# Fitting a Minibinder to the Surface of a DUF1801 Protein

A surface that mixes aromatic rings, exposed loop backbone and charges of both signs poses several chemical problems at once. A binder must cover the nonpolar parts, replace the hydrogen bonds of the water it displaces, and place its own charges among compatible neighbours. The target here, a DUF1801 domain-containing protein from Rhodobacterales, offered such a surface to a 69-residue minibinder. All structures and changes in binding described below were computed, not measured.

Target sequence: MIAFAGHDAYLATRPAAQQVALSDLRTRIARIIPQAEEVISYAMPGFRLGRRVIAGYAGFARNCGYYPHSGKILPQFAAELTAAGFRFTPGALQFTPDHPIPDDLLARLIAARLAEADAHP

Starting binder: SLFKKYLKWLDKKGYSKKFKKKLKKFFHDMYGGDDVDVDDDVDVDEVNVSPEEAELMVPIVEQFLKSIQ

Computed backbone of the complex, before any changes:
């Protein structure tokens, strides 16, 4: 099986509703961290700063996922995520095209991951 | 640690040696963060994962995470 060449190639394989939702998320992440390099990691789209992947996304059969590439980020937001109706594990935040991650929350999730990375140069 | 719990759980599963290596690296990179406390059991230079394998690996990791809730 051939690995994806990039985010465009990955997104082209997704159902139409997921393509829209994930393309929107891709654009919002790129706006928050414009210096990040787009990469494919574990066959899933990601954003890398230096040696670290700091954000990623993927689409699956029943939902989409946001991945901070750390199990220490999402637990910090557990009360807010639960109150907003999101399901999550320590390393994966689930969302759907009908229930996207709000802009303010996304920015704070990325900021928390960046702070973690800065603490471990 | 969570990673060590994962490794013990994974050893009880009947996956091939090669696929277990991919699952260990995947979990380390996706859930380990920038912590350096997991080093000797993650001996991978580069691990290629196909789209088909990635679709299997995510639910496997999530199965583990649910098992420790």

In the starting model, binder helix 2 ran from target Y42 and M44, past Y67 and H69, to the target loops bearing G71 and P90. The acidic binder loop that followed faced target R52, K72, R113 and E116. Binder helix 3 reached target F4, F60 and T89. Each candidate was made from the running best and compared with it, and mutations always refer to the binder.

## Helix 3 and the acidic loop

The first candidate, K66Q, was far more likely to bind than the starting design, by the model. Neither lysine nor glutamine at this helix 3 position made steady contact with the target. Elsewhere, binder Y31 gained packing against target T89, and the backbones of binder G32 and D34 gained hydrogen bonds to target G71 and E116, respectively. Packing was lost between binder K25 and target Y42, binder P51 and target A43, and binder L65 and target P90. Removing the charge may have helped the binder settle, but local contacts did not explain the gain. This candidate became the running best.

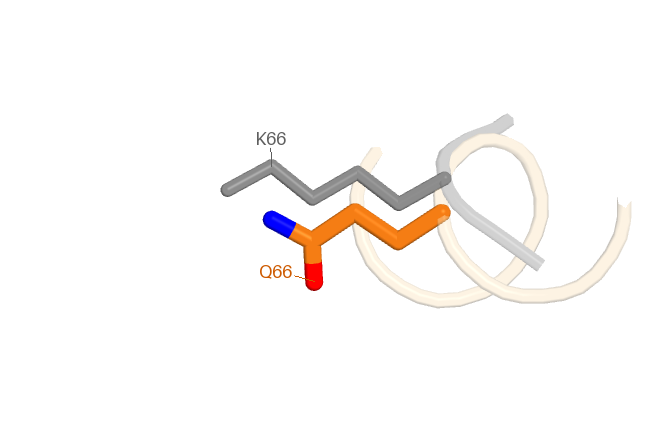
Close-up of K66Q, with the old side chain gray and the new one orange; target residues, blue in these close-ups, are too distant to be drawn here. Throughout, dashed lines are the polar contacts of just the one model drawn; the text counts only contacts that most of the models share.

D34I was far inferior by the score. The loop aspartate had formed salt bridges with target R52 and R113 and lain against H120, while tolerating the nearby negative charge of target E116. Isoleucine kept no steady contact, and binder Y31 and V47 lost their packing on target T89 and Y42. A hydrocarbon side chain cannot pair with arginine as a carboxylate does, which probably accounted for much of the loss.

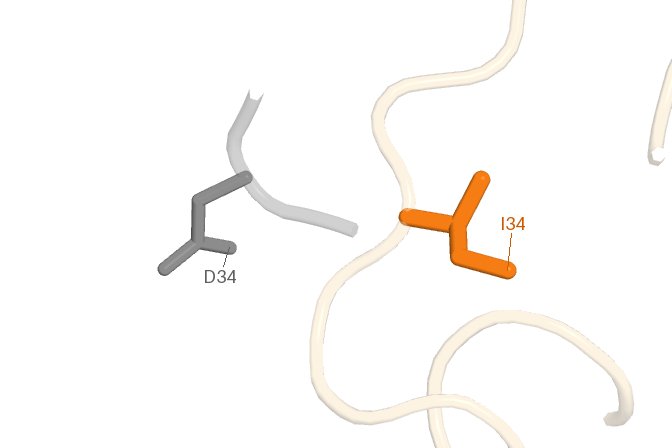
Close-up of D34I, with the old binder laid onto the new pose and no target residue near enough to draw.

## Helix 2 and its aromatic neighbours

With F26R, the modelled chance of binding fell sharply. The phenylalanine in helix 2 had rested against target Y42 and M44, and the candidate could not be placed reliably on the target. Arginine can stack on aromatic rings, but its charge is costly to bury and was probably a poor match for this nonpolar patch.

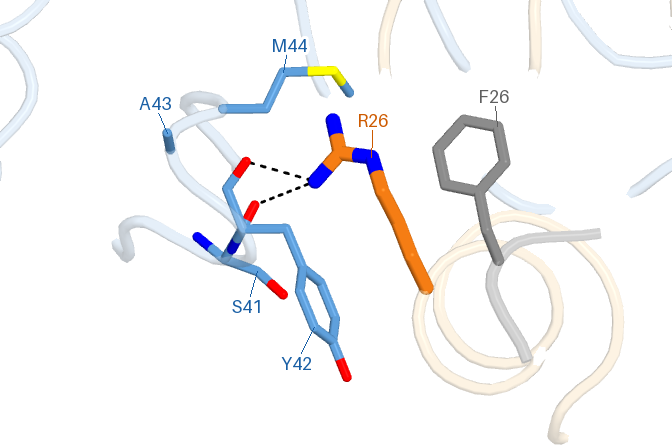
Close-up of F26R with target S41, Y42, A43 and M44.

K25V scored about the same as the running best and was not retained. The helix 2 lysine had hydrogen-bonded to target Y42 through its backbone, whereas valine packed against that tyrosine. Binder P51 and V58 gained contact with target A43 and M44, while binder V47 lost contact with Y42. These exchanges may have balanced out, and the lysine's charge appeared dispensable.

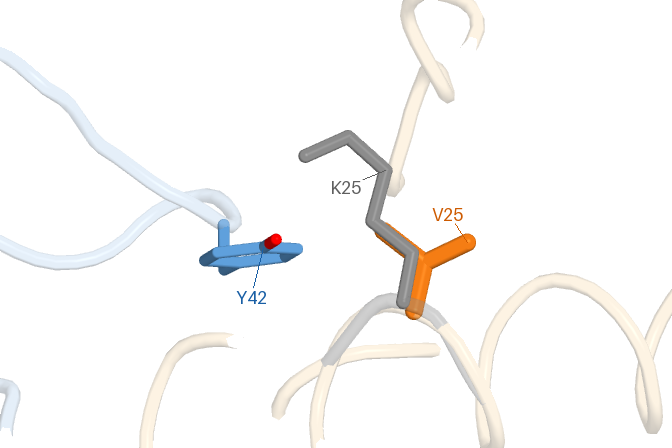
Close-up of K25V with target Y42.

The combination M30S+G33K+S50Y was much less likely to bind, by the model. Binder M30, in helix 2, had packed against target Y67 and H69 and shared a backbone hydrogen bond with S70. The loop residues G33 and S50 had only grazed the target. Serine offers far less nonpolar surface than methionine, and the other mutations added bulk, but with no dependable pose their effects could not be separated.

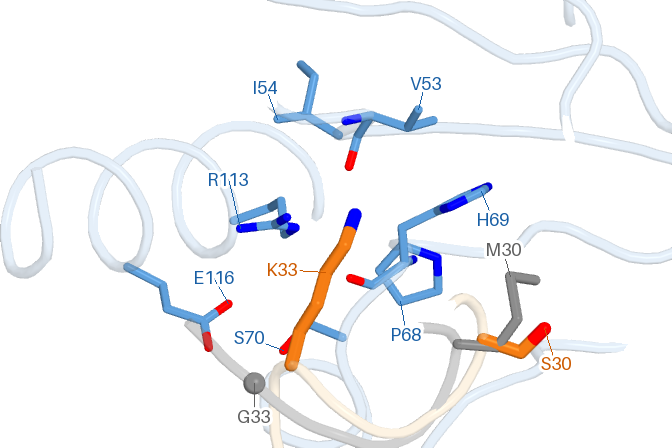
Close-up of M30S and G33K, laid onto the earlier design's pose, with target residues including H69, S70, R113 and E116.

F26E also proved far inferior by the score. As with arginine, the model found no convincing pose once the ring against target Y42 and M44 was gone. Since charges of both signs fared badly, the likelier explanation was a need for nonpolar packing at binder position 26.

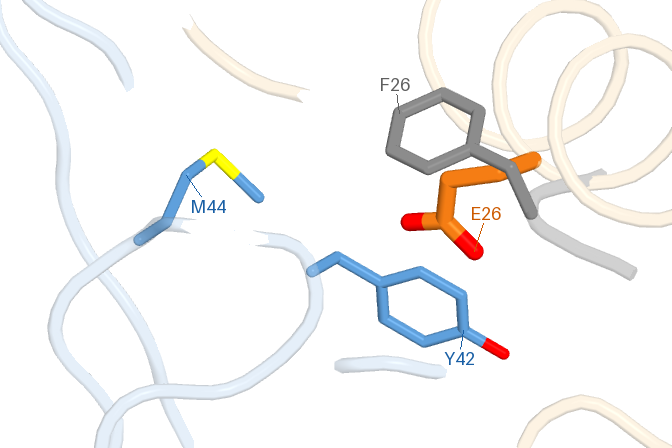
Close-up of F26E with target Y42 and M44.

For F26W+Y31G+L65F, the model judged binding far less likely. Binder Y31, in helix 2, had covered target T89, P90 and G91, with hydrogen bonds to T89 and the backbone of G71. Glycine removed that ring and tends to destabilize helices. The other mutations enlarged binder F26, beside target Y42, and binder L65, beside target T89. No reliable pose emerged, and the result could not show whether tryptophan alone would suit position 26.

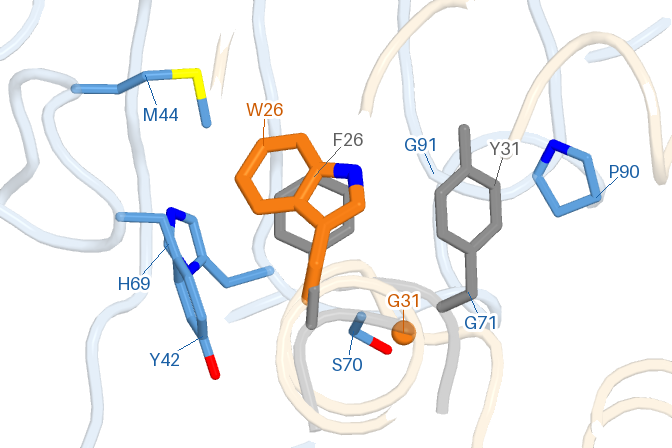
Close-up of Y31G and F26W, laid onto the earlier design's pose, with target residues including Y42, M44, G71, P90 and G91.

## The binder loop and the flanking helices

D35E+V58A+E62D scored far below the running best. Binder D35, in the loop, had lain against target H120 and near E116. In helix 3, binder V58 had packed on target F60, and binder E62 had brushed target Q94. None of the replacements held a steady contact, and the pose shifted. Binder E52 gained a salt bridge to target R87 and binder M30 reached target M44, but the backbone hydrogen bonds of binder K25 and G32 disappeared, as did the packing of binder Y31 on target T89. Chemically conservative mutations, taken together, had rearranged the interface.

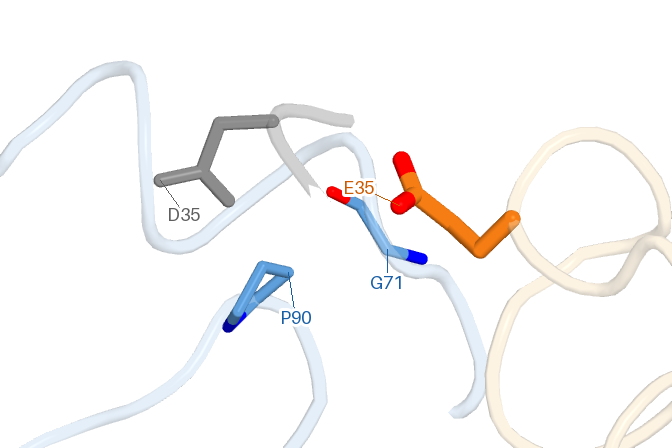
Close-up of D35E, with the old binder laid onto the new pose, showing target G71 and P90.

D34L+V49Y+E55A was much less likely to bind, by the model. It removed the carboxylate paired with target R52 and R113 and enlarged a loop valine that had touched target Y42. It also truncated binder E55 in helix 3, which had packed on target F60 and formed a salt bridge with target R14. The pose became uncertain. The result agreed with D34I, although any of the mutations could have contributed.

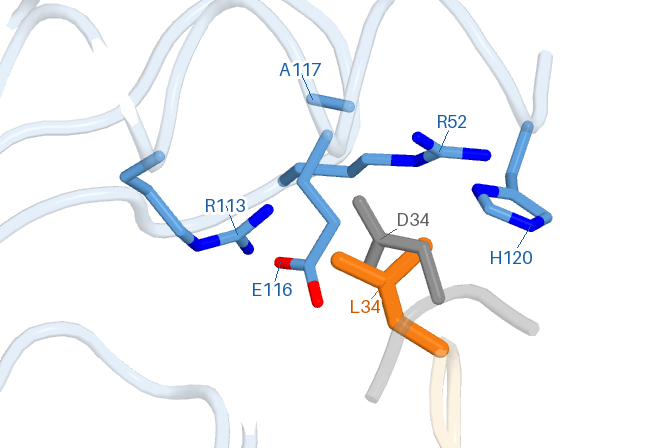
Close-up of D34L with target R52, R113, E116, A117 and H120.

By the score, Y31R was far inferior. The tyrosine's packing on target T89, P90 and G91 and its hydrogen bond to T89 gave way to a complex with no trustworthy pose. Proline and glycine offer a good resting surface for a flat ring, which a flexible, charged arginine probably could not use as well. Here the loss could be assigned to position 31 alone.

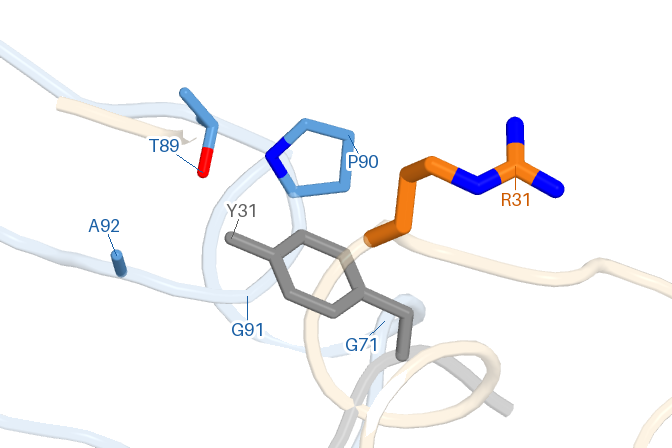
Close-up of Y31R with target G71, T89, P90, G91 and A92.

D34N+D35F+V49N made binding far less likely in the model. This candidate neutralized both loop aspartates, which had faced the target's R52, R113 and H120, and put a polar amide in place of the valine against target Y42. It could not be docked with confidence. Lost charge pairing and lost nonpolar contact were both plausible causes.

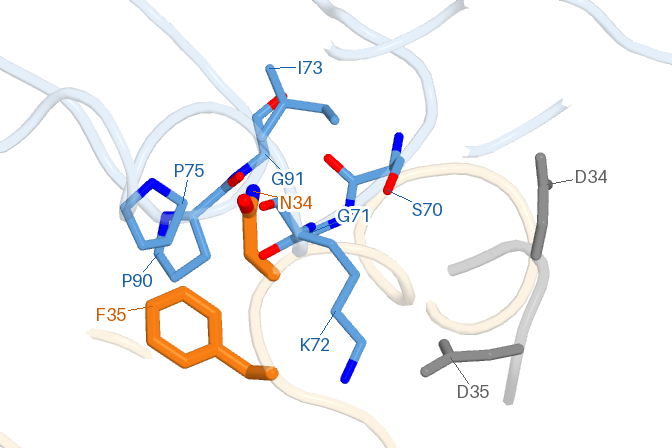
Close-up of D34N and D35F, laid onto the earlier design's pose, with target residues including S70, G71, K72 and P90.

The score dropped steeply for G33M+P51V+E62K. Binder G33 had made only glancing contact with target S70, K72 and E116, and binder E62 with target Q94. Binder P51, at the start of helix 3, had packed against target A3 and F4. Glycine and proline both shape the backbone, so replacing them may have altered the binder's geometry, but the model gave no firm pose to support this.

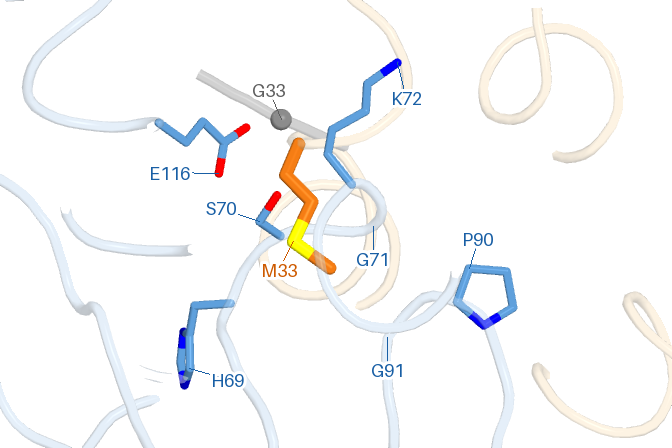
Close-up of G33M, laid onto the earlier design's pose, with target residues including S70, G71, K72 and E116.

## The end of helix 2 and the adjoining turn

M30H was far less likely to bind, by the model. Methionine had packed against target Y67 and H69, whereas histidine made no steady contact and the binder adopted a different pose. The polar imidazole ring may have found no partners to repay its removal from water.

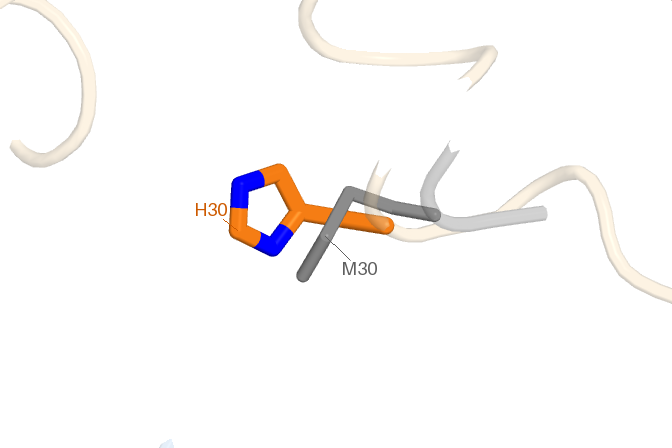
Close-up of M30H, with the old binder laid onto the new pose and no target residue near enough to draw.

F3L+M30F+A54L was superior by the score and became the running best. Binder F30 kept the packing against target Y67 and H69 and extended it to Y42 and M44, although the backbone hydrogen bond to S70 was lost. In helix 3, binder A54 had scarcely reached target Y42 and A43, whereas leucine packed against target M44 and F60. Position 3, in helix 1, had no steady contact before or after. Binder P51 regained target A43, and binder E55 lost its salt bridge to target R14. Fuller nonpolar coverage around target M44 was a reasonable explanation, but no mutation was tested alone.

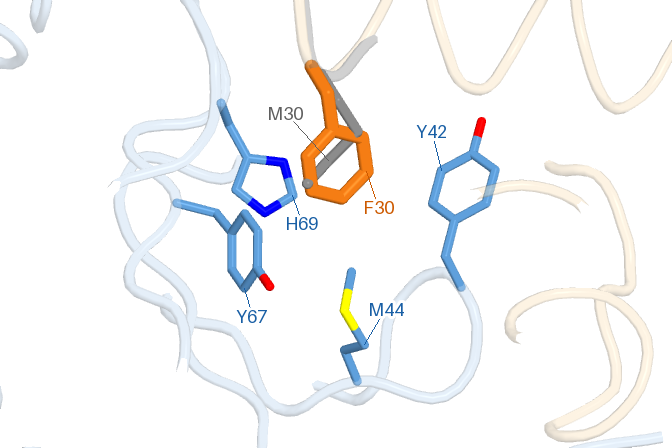
Close-up of M30F with target Y42, M44, Y67 and H69.

Against this new running best, L2F+F30W+Y31T was far inferior by the score. Binder L2, in helix 1, had only skimmed target P90. Tryptophan may have been too large for the space binder F30 occupied among target Y42, M44, Y67 and H69, while threonine removed the ring that had covered target T89, P90 and G91. The model offered no reliable pose, and the causes remained entangled.

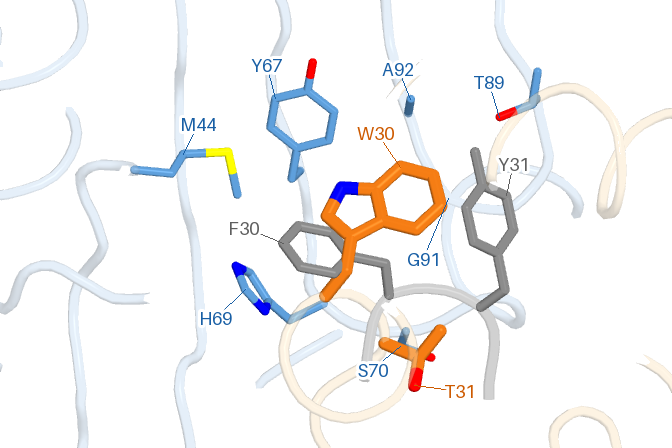
Close-up of F30W and Y31T with target residues including M44, Y67, H69, T89 and G91.

G33S+D34N+V47D was much less likely to bind, by the model, and the pose shifted. Serine at binder position 33 remained marginal, as glycine had been. Binder N34 merely brushed target E116, without the aspartate's salt bridges or its hydrogen bonds to target E116 and A117. In the same loop, binder V47 had packed on target Y42, but aspartate only grazed target I40. Because asparagine resembles aspartate in size, the lost contacts suggested a need for charge at position 34, though the accompanying mutations left this unproven.

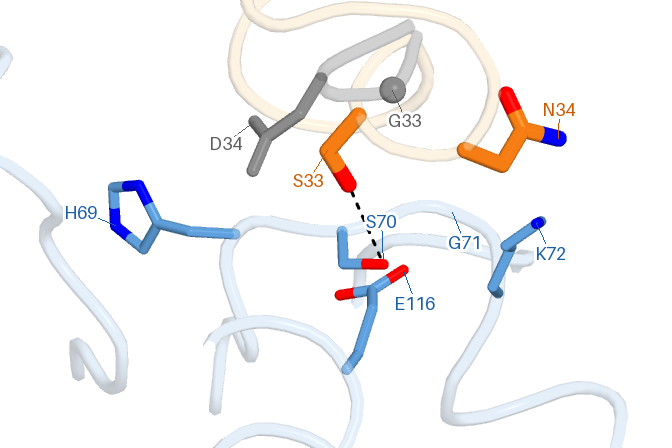
Close-up of D34N and G33S, with the old binder laid onto the new pose, showing target H69, S70, G71, K72 and E116.

## The assembled interface

The best design overall carried F3L+M30F+A54L+K66Q. By the model, it was far more likely to bind than the starting design, and its interface was predicted with confidence.

Final binder: SLLKKYLKWLDKKGYSKKFKKKLKKFFHDFYGGDDVDVDDDVDVDEVNVSPEELELMVPIVEQFLQSIQ

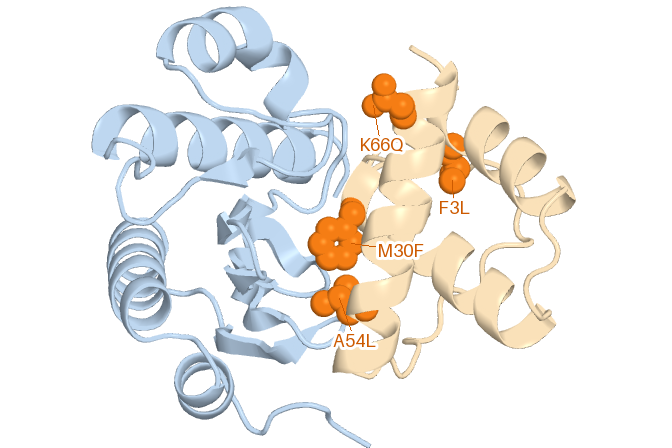
The final complex, with the target pale blue, the binder pale orange, and side chains that differ from the start shown as orange spheres.

The predictions favored nonpolar coverage of target Y42, M44, Y67 and H69, supplied by phenylalanines at binder positions 26 and 30. Leucine at 54 and valine at 58 extended this coverage to target F60, although their separate contributions were not established. Target T89, P90 and G91 were best served by tyrosine at binder position 31, and target R52 and R113 by aspartate at 34. Away from the contact surface, glutamine was preferred to lysine at binder position 66, while position 25 accepted either lysine or valine.

The clearest things to avoid were a charge at binder position 26, histidine at 30, arginine at 31 and isoleucine at 34. More tentatively, the predictions favored keeping binder G33, P51 and the loop valines at 47 and 49, which were changed only in combinations. Overall, they pointed to well-fitted nonpolar side chains over the target's aromatic patch, with a carboxylate held against its arginines.